# Reshaping a minibinder's interface with SdpR

The target, the transcriptional repressor SdpR: MAPSLDTIFAALSDPTRRAILTMLLEDDMAVTDVAEPFEMSLAAISKHLVILANAGLIAQEKRGRVKWCKLQPDALREASVWMQGFGQFEAINLDAFERFLETELAPADLPGPDEEPGEEASGR

The starting design, a 68-residue minibinder: AVQPYFDRLFEKFAPIYDYAAELRAKLKSGEKLTEEDFAEFMRRDNAFKAALDDDIEDIDEALARRNN

Folding the sequences together gives this model.
């Protein structure tokens, strides 16, 4: 259930995604409504939402024909608890600490958040 | 007014993540971590945990005020 440290950090590192989370703090939103304040296509916003969902920071659910997003801060709480458990490493557990760093900071296989959404001219 | 909770959370998260990334790079270069490396990570981890708990409480309170 708990996502890796790398996954949570990558999800939070993008200002668009932080803005999305801030909007969802005020109310659950239909996916189309999330896209409205951004000058981005729905497809581009959906890529951000997938990244947030994979990090466990939001949930997407279908209510009738409409897909809704809601904030799930429990991923942050579980990461904090996991970090607290990690913080119980002692000097005699340096090998375990090294394994943790290699496992939890492995390069994320997130969908590239990347490129400018709305770049394509939908040309054929 | 909308609070910048997630901006503040990211700012608090970055120092521990950045240090952990430095230690991982040290491991990839073949070096062993030292007790000083661990102690510094623990100092940053403790600071992060204290700050995270405050921000999570603020987020939980904001969600509760929405009527849930």
């Amino acid at each position: 259930m708990a996502p890796s440290l790398d996954t949570i950090f990558a999800a939070l590192s993008d200002p668009t995604r932080r803005a999305i989370l801030t909007m969802l703090l005020e109310d659950d939103m239909a996916v189309t409504d999330v896209a409205e304040p951004f000058e981005m296509s729905l497809a581009a916003i959906s890529k951000h939402l997938v990244i947030l969902a994979n990090a466990g920071l939001i949930a997407q659910e279908k209510r009738g024909r409409v897909k809704w997003c809601k904030l799930q801060p429990d991923a942050l709480r579980e990461a904090s608890v996991w970090m607290q458990g990690f913080g119980q490493f002692e000097a005699i557990n340096l090998d375990a600490f090294e394994r943790f760093l290699e496992t939890e900071l492995a390069p994320a296989d997130l969908p590239g958040p990347d490129e400018e959404p709305g770049e394509e001219a939908s040309g054929r | 007014a909308v609070q910048p909770y997630f901006d503040r959370l990211f700012e608090k998260f970055a120092p521990i993540y950045d240090y952990a990334a430095e230690l991982r790079a040290k491991l990839k270069s073949g070096e062993k971590l030292t007790e000083e490396d661990f102690a510094e990570f623990m100092r940053r981890d403790n600071a992060f945990k204290a700050a995270l708990d405050d921000d999570i409480e603020d987020i939980d309170e904001a969600l509760a005020r929405r009527n849930n």

The site on SdpR was a mostly helical, hydrophobic surface dotted with charges. The binder's first helix ran from target Leu25 and Arg18 past Leu12 and Phe9 to Leu101 and Leu105. Its second helix returned from target Phe97 past Met83, Leu76 and Arg77 to the acidic loop around Asp28.

All structures and binding outcomes here came from computation, and none was measured. Each round made substitutions in the binder and compared the variant with the baseline, the best design up to that point.

## The binder's ends, around target Leu25

Round 1 combined p.Ala62Gly and p.Arg66Leu, and the predicted outcome was a loss of binding. Near the end of the second helix, binder Ala62 had rested on target Leu25, while Arg66 had hydrogen-bonded to the backbone of target Leu24 and formed a salt bridge with Asp28. The variant could not be placed reliably on the target. Leucine cannot make those polar bonds and glycine tends to loosen helices, so either may have contributed.

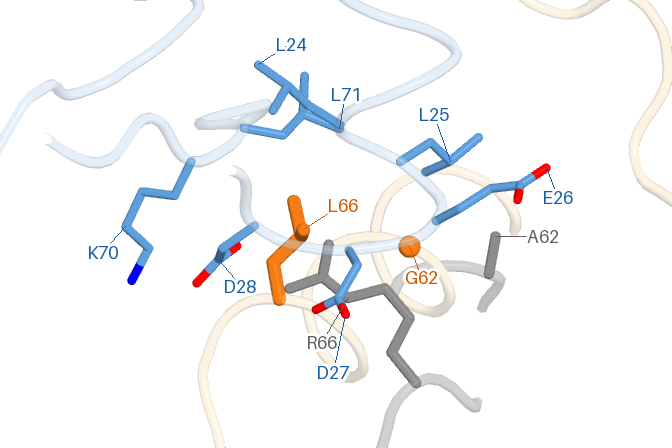
The p.Arg66Leu and p.Ala62Gly variant is laid onto the earlier design's pose near target Leu24, Leu25 and Asp28, with old side chains gray, new ones orange and target residues blue. Only one of the repeated predictions is pictured each time, with dashes for its possible hydrogen bonds; the description keeps to bonds found in a majority of the models.

Round 2 tried p.Val2Met, which was predicted to be about as effective a binder as the baseline. This residue in the binder's opening loop stayed against target Thr22 and exchanged target Glu26 for Met23, apparently an even trade. Valine was retained.

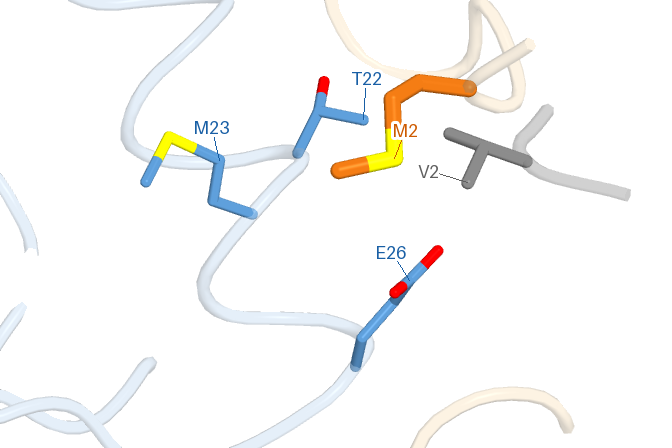
The p.Val2Met substitution is shown beside target Thr22, Met23 and Glu26.

In round 3, the p.Ile59Met variant tied with the baseline on computed affinity. In the second helix, methionine preserved the contacts with target Leu25 and Pro73 and reached Leu71, while binder Val2 lost target Thr22. Either hydrophobic side chain seemed adequate, and the starting design remained the baseline.

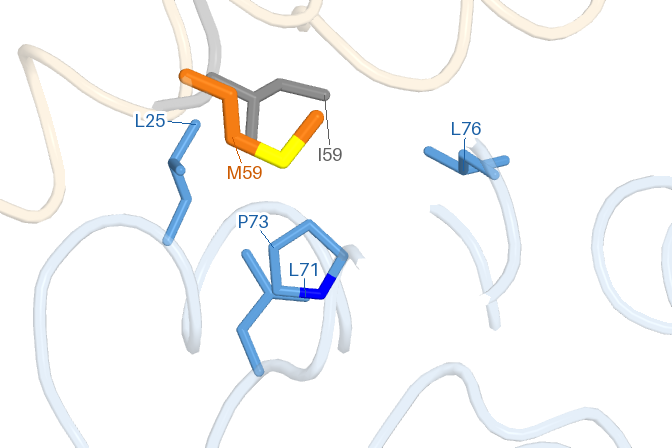
The p.Ile59Met substitution is shown among target Leu25, Leu71, Pro73 and Leu76.

## The contact faces of the two helices

Round 4 paired p.Phe13Gly with p.Asp45Phe, and the binder was predicted to stick far more tightly. In the first helix, Phe13 had contacted target Leu5, Ile8, Phe9 and Leu12, whereas glycine only grazed Phe9. In the second, Asp45 had scarcely reached target Met83 and Gly87, whereas phenylalanine lay against Trp82, Met83 and Phe86.

Removing a charge from beside a hydrophobic patch may have helped, as may clearing bulk from position 13. The new ring's contacts did not prove that it caused the gain. Both substitutions entered the baseline.

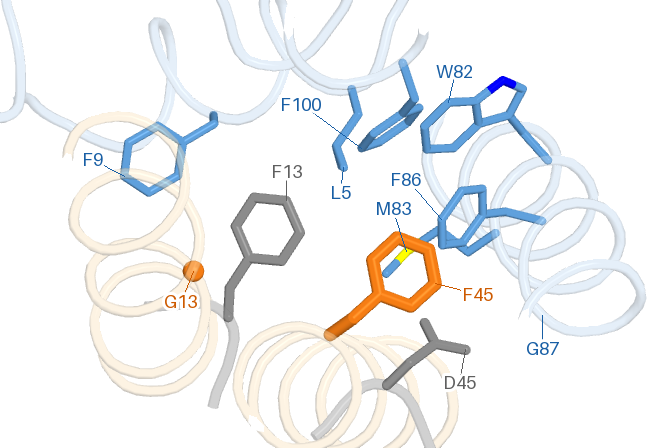
The p.Phe13Gly and p.Asp45Phe substitutions are shown with target Leu5, Phe9, Trp82, Met83 and Phe86.

Round 5 introduced p.Phe48Leu and p.Lys49Thr, and modelled target engagement was greatly reduced. Midway along the second helix, residue 48 traded target Leu5 and Met83 for Phe9. Binder Lys49 had lain along target Met83 and hydrogen-bonded to Gln84, but threonine only skimmed Ser80 and Met83. The shorter pair probably covered this patch less well and was dropped.

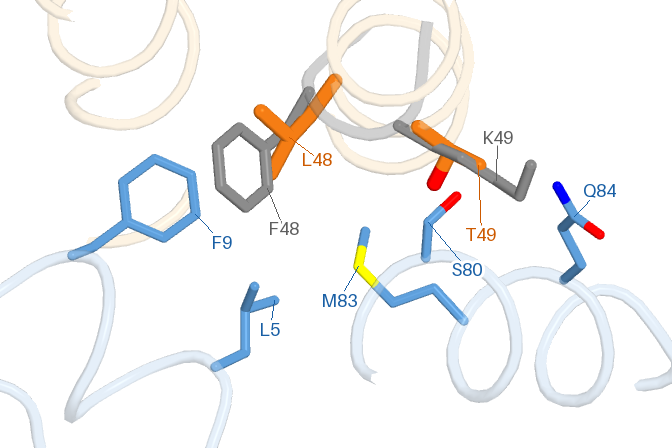
The p.Phe48Leu and p.Lys49Thr substitutions are shown with target Leu5, Phe9, Met83 and Gln84.

In round 6, the predicted effect of p.Phe10Ser with p.Phe38Ile on binding was strongly negative. Binder Phe10, in the first helix, had nestled among target Phe9, Leu12, Ser13 and Arg18, and binder Phe38, in the second, had met target Phe97. No dependable arrangement of the complex emerged. Lost aromatic packing was a plausible cause, though neither position was tested alone.

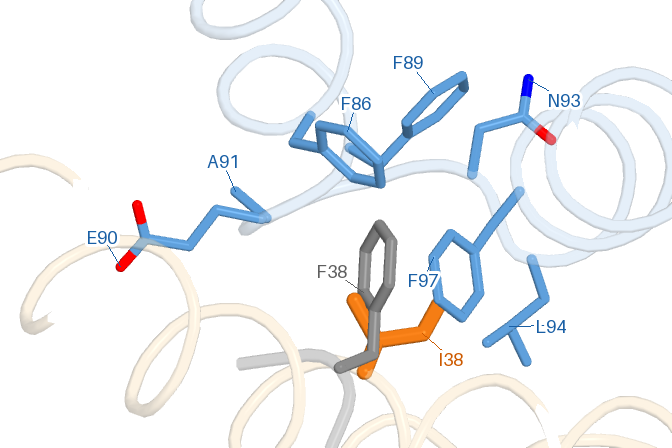
The p.Phe38Ile substitution is shown near target Phe89, Leu94 and Phe97.

Round 7 made p.Arg24Phe, and the computed outcome was a large loss of binding. From the first helix, arginine had donated hydrogen bonds to the backbone of target Leu101 and Leu105. Phenylalanine touched target Glu102, Leu105 and Ala106, but its ring has no such donors. Packing apparently could not replace polar bonds where this target helix gave way to a loop.

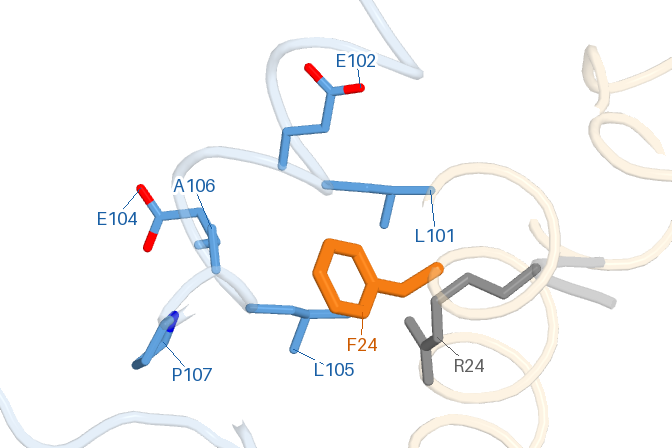
The p.Arg24Phe substitution is shown beside target Leu101, Glu102, Leu105 and Ala106.

Round 8 joined p.Lys49Phe to p.Ile56Leu, giving a much weaker predicted binder. Leucine kept isoleucine's contacts with target Leu76 and Arg77. Phenylalanine covered target Ser80, Met83 and Gln84 but gave up the hydrogen bond to Gln84, and neighbouring binder Phe48 shifted from target Leu5 to Phe9. That made position 49 the likelier culprit, without clearing position 56.

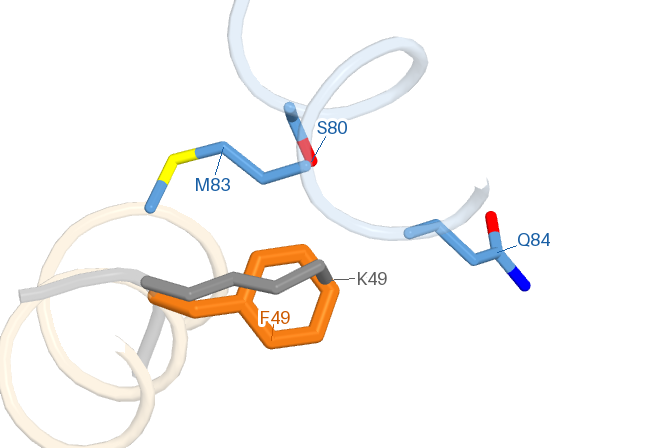
The p.Lys49Phe substitution is shown with target Ser80, Met83 and Gln84.

In round 9, the p.Phe6Ile variant lost heavily to the baseline on predicted affinity. Early in the first helix, Phe6 had spanned target Leu12, Arg18, Leu21, Thr22 and Leu71. With isoleucine, the binder's placement became uncertain. Since both side chains are hydrophobic, the pocket seemed to require the ring's reach or flat shape.

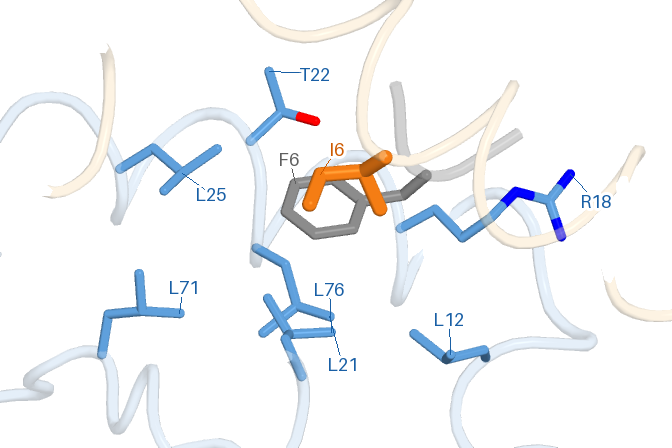
The p.Phe6Ile substitution is shown among target Leu12, Arg18, Leu21, Thr22 and Leu71.

Round 10 tried p.Phe45Trp with p.Leu52Thr, and the binder was expected to hold on far less tightly. Tryptophan kept target Met83 and Phe86 but lost Trp82. Two turns along, binder Leu52 had covered target Leu76, Ala79 and Ser80, whereas the smaller, more polar threonine made no lasting contact. That gap may have been costly, although the pairing left the cause open. The round 4 design remained the baseline.

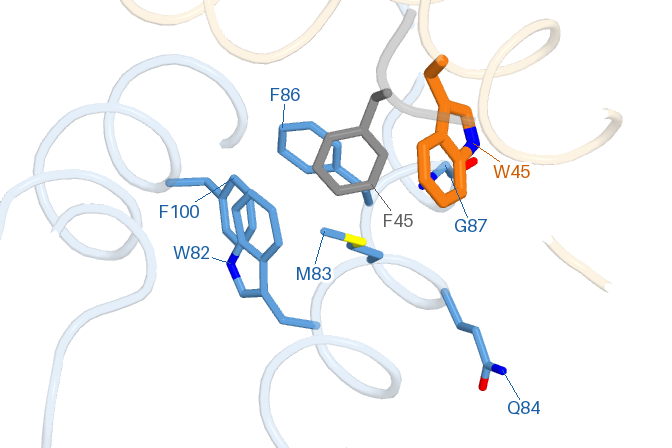
The p.Phe45Trp substitution is shown beside target Trp82, Met83 and Phe86.

## The interface margins and the loop at target Leu105

Round 11 introduced p.Asp55Ala, and predicted target engagement improved. Neither side chain at this second-helix position touched the target consistently, so direct contacts did not explain the result. Alanine favors helices more than aspartate does and may have steadied the binder. Elsewhere, binder Ile16 gained target Leu105, binder Tyr17 gained target Ala106, and binder Arg24 bonded to the backbone of target Glu104. The variant became the baseline.

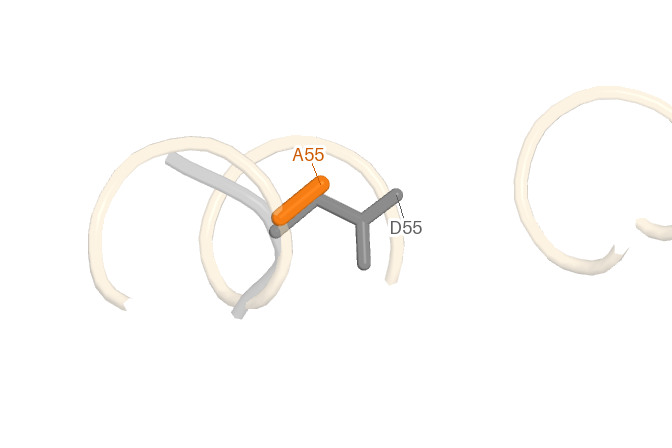
The p.Asp55Ala substitution is shown with no target residue close enough to be drawn.

In round 12, the computed effect of p.Tyr17Ile on binding was negative. From the first helix, tyrosine had hydrogen-bonded to the side chain and backbone of target Asp6 while touching Phe9, Leu105, Ala106 and Pro107. Isoleucine retained only target Phe9. A long ring tipped with a hydroxyl seemed better suited to bridging these two target segments, and tyrosine stayed.

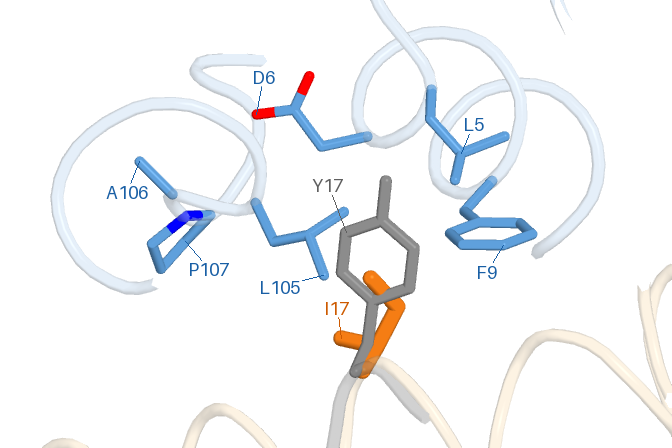
The p.Tyr17Ile substitution is shown with target Asp6, Phe9, Leu105 and Ala106.

Round 13 combined p.Ile16Val and p.Asp58Ala, and the predicted outcome was a gain in binding. In the first helix, valine drew back from target Leu105, which isoleucine had contacted. In the second, alanine just brushed target Leu25, where aspartate had lacked a stable partner. Binder Arg66 also gained a salt bridge to target Asp27.

Removing an acid may have stabilized the helix or eased repulsion from the target's acidic loop, but neither substitution was isolated. Both were carried into the new baseline.

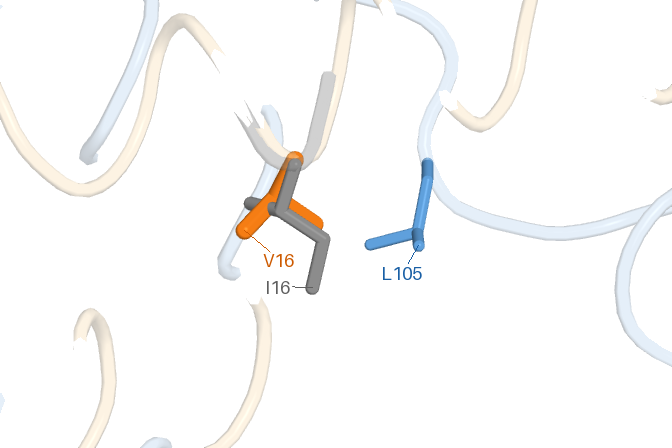
The p.Ile16Val substitution is shown beside target Leu105.

## The hydrophobic patches at target Phe97, Leu12 and Phe86

Round 14 paired p.Leu33Met with p.Met42Leu, giving a binder modelled as about equal to the baseline. In the binder's connecting loop, Met33 kept target Phe97 and Glu98, added Leu101 and formed a backbone hydrogen bond to Glu98. Binder residue 42 stayed against target Phe86. These conservative exchanges brought no clear benefit and were not kept.

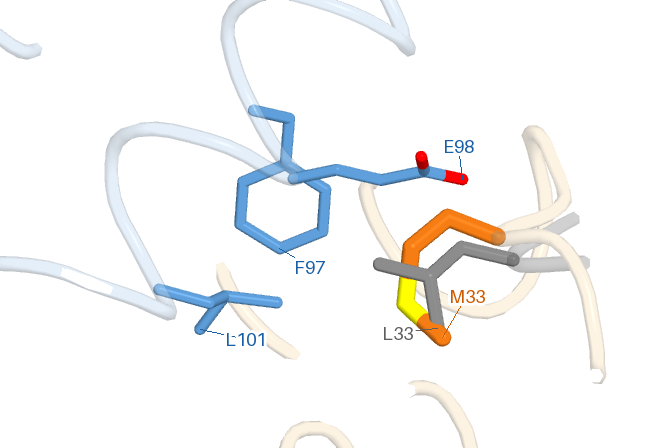
The p.Leu33Met substitution is shown with target Phe97, Glu98 and Leu101.

In round 15, the variant with p.Phe10Tyr and p.Ala55Leu tied on predicted affinity. Tyrosine met target Phe9, Leu12, Ser13 and Arg18 just as phenylalanine had, suggesting that either ring fitted. Leucine firmed up alanine's faint contact with target Leu76, but the baseline stood.

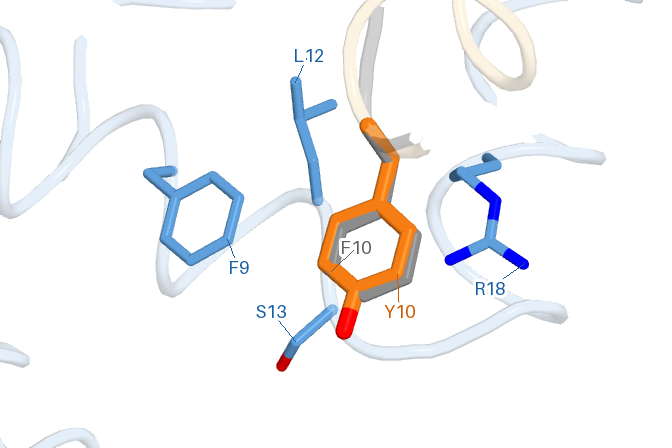
The p.Phe10Tyr substitution is shown among target Phe9, Leu12, Ser13 and Arg18.

Round 16 combined p.Phe10Tyr with p.Phe45Val, and the binder was predicted to stick much as before. Tyrosine again preserved the contacts at position 10. Valine held on to target Phe86 but lost Trp82 and Met83, suggesting that broad packing from position 45 was dispensable.

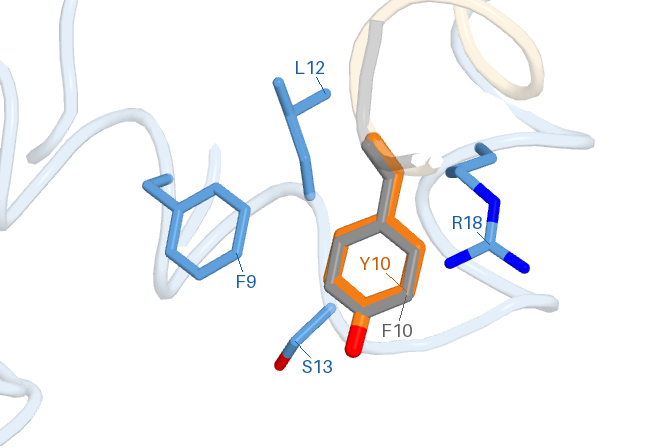
The p.Phe10Tyr substitution is shown in this variant beside target Phe9, Leu12, Ser13 and Arg18.

Round 17 introduced p.Phe45Trp and p.Asp53Leu, and computed engagement was comparable to the baseline. Tryptophan left target Phe86, contacted Leu5, Trp82, Met83, Phe100 and Leu105, and hydrogen-bonded to the Met83 backbone. Further along the second helix, leucine gave up aspartate's hydrogen bond to target Ser80. The effects may have cancelled or both been small. Tolerance of tryptophan here pointed toward p.Leu52Thr as the problem in round 10, although the baselines differed.

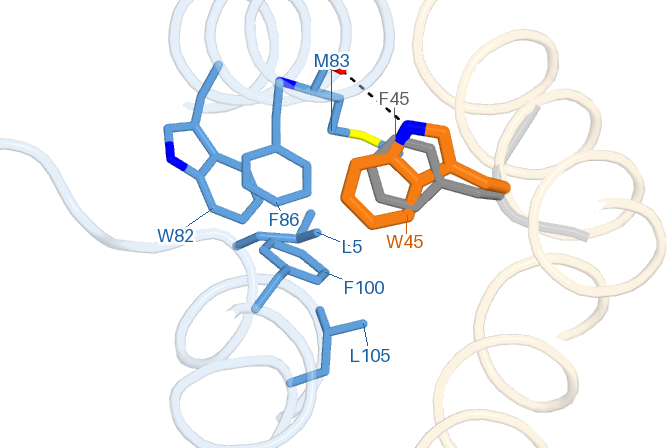
The p.Phe45Trp substitution is shown with target Leu5, Trp82, Met83, Phe86, Phe100 and Leu105.

In round 18, the predicted effect of p.Phe6Leu with p.Arg66Glu on binding was sharply negative. Leucine kept target Arg18 and Leu21 but lost Leu12, Thr22 and Leu25. Glutamate abandoned arginine's hydrogen bonds to the backbone of target Leu24 and Leu25, along with the salt bridges to Asp27 and Asp28. An underfilled pocket and like-charge repulsion were both plausible, in keeping with rounds 9 and 1.

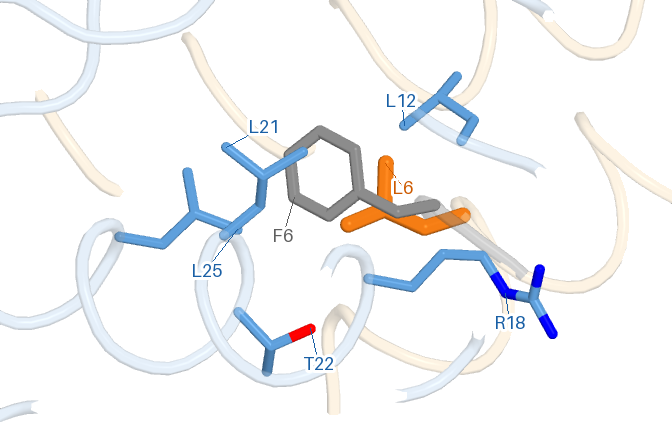
The p.Phe6Leu substitution is shown among target Leu12, Arg18, Leu21, Thr22 and Leu25.

Round 19 made p.Phe45Ser, and the predicted binding outcome was a wash. Serine touched target Phe86 while losing Trp82 and Met83. Since a small polar residue served about as well as the ring, the gain in round 4 probably owed more to removing binder Asp45, removing Phe13, or both.

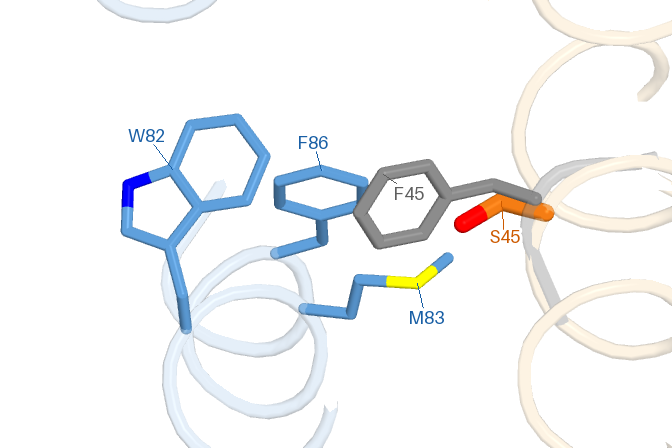
The p.Phe45Ser substitution is shown beside target Trp82, Met83 and Phe86.

## The whole interface

The best design was the round 13 baseline, which carried p.Phe13Gly, p.Ile16Val, p.Asp45Phe, p.Asp55Ala and p.Asp58Ala. It was predicted to bind far better than the start, and its interface was modelled with confidence.

Its sequence: AVQPYFDRLFEKGAPVYDYAAELRAKLKSGEKLTEEDFAEFMRRFNAFKAALDDAIEAIDEALARRNN

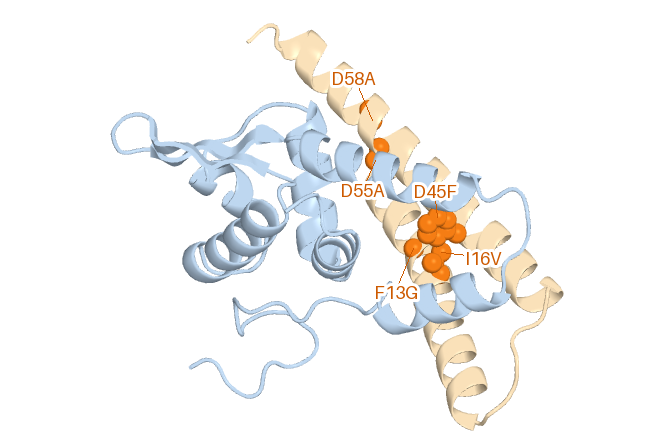
The whole final complex is shown with the target pale blue, the binder pale orange and the side chains that differ from the start as orange spheres.

In the binder's first helix, the predictions favored phenylalanine at 6 for the pocket around target Leu21, tyrosine at 17 to reach target Asp6, and arginine at 24 to bond with the backbone around target Leu105. A single substitution supported each preference. Paired substitutions, which gave less certain evidence, favored aromatic rings at binder positions 10, 38 and 48, lysine at 49, leucine at 52, and arginine at 66 facing target Asp27 and Asp28.

Binder positions 2, 33, 42 and 59 accepted similar hydrophobic residues, and position 45 accepted uncharged side chains of very different sizes. The favored designs also had glycine at 13 and alanine at 55 and 58, although only position 55 was isolated. The predictions argued against shrinking the aromatic anchors, exchanging the basic hydrogen-bond donors for hydrophobic or acidic residues, and keeping aspartate at 55 and perhaps at 45 and 58, where it had no polar partner on the target.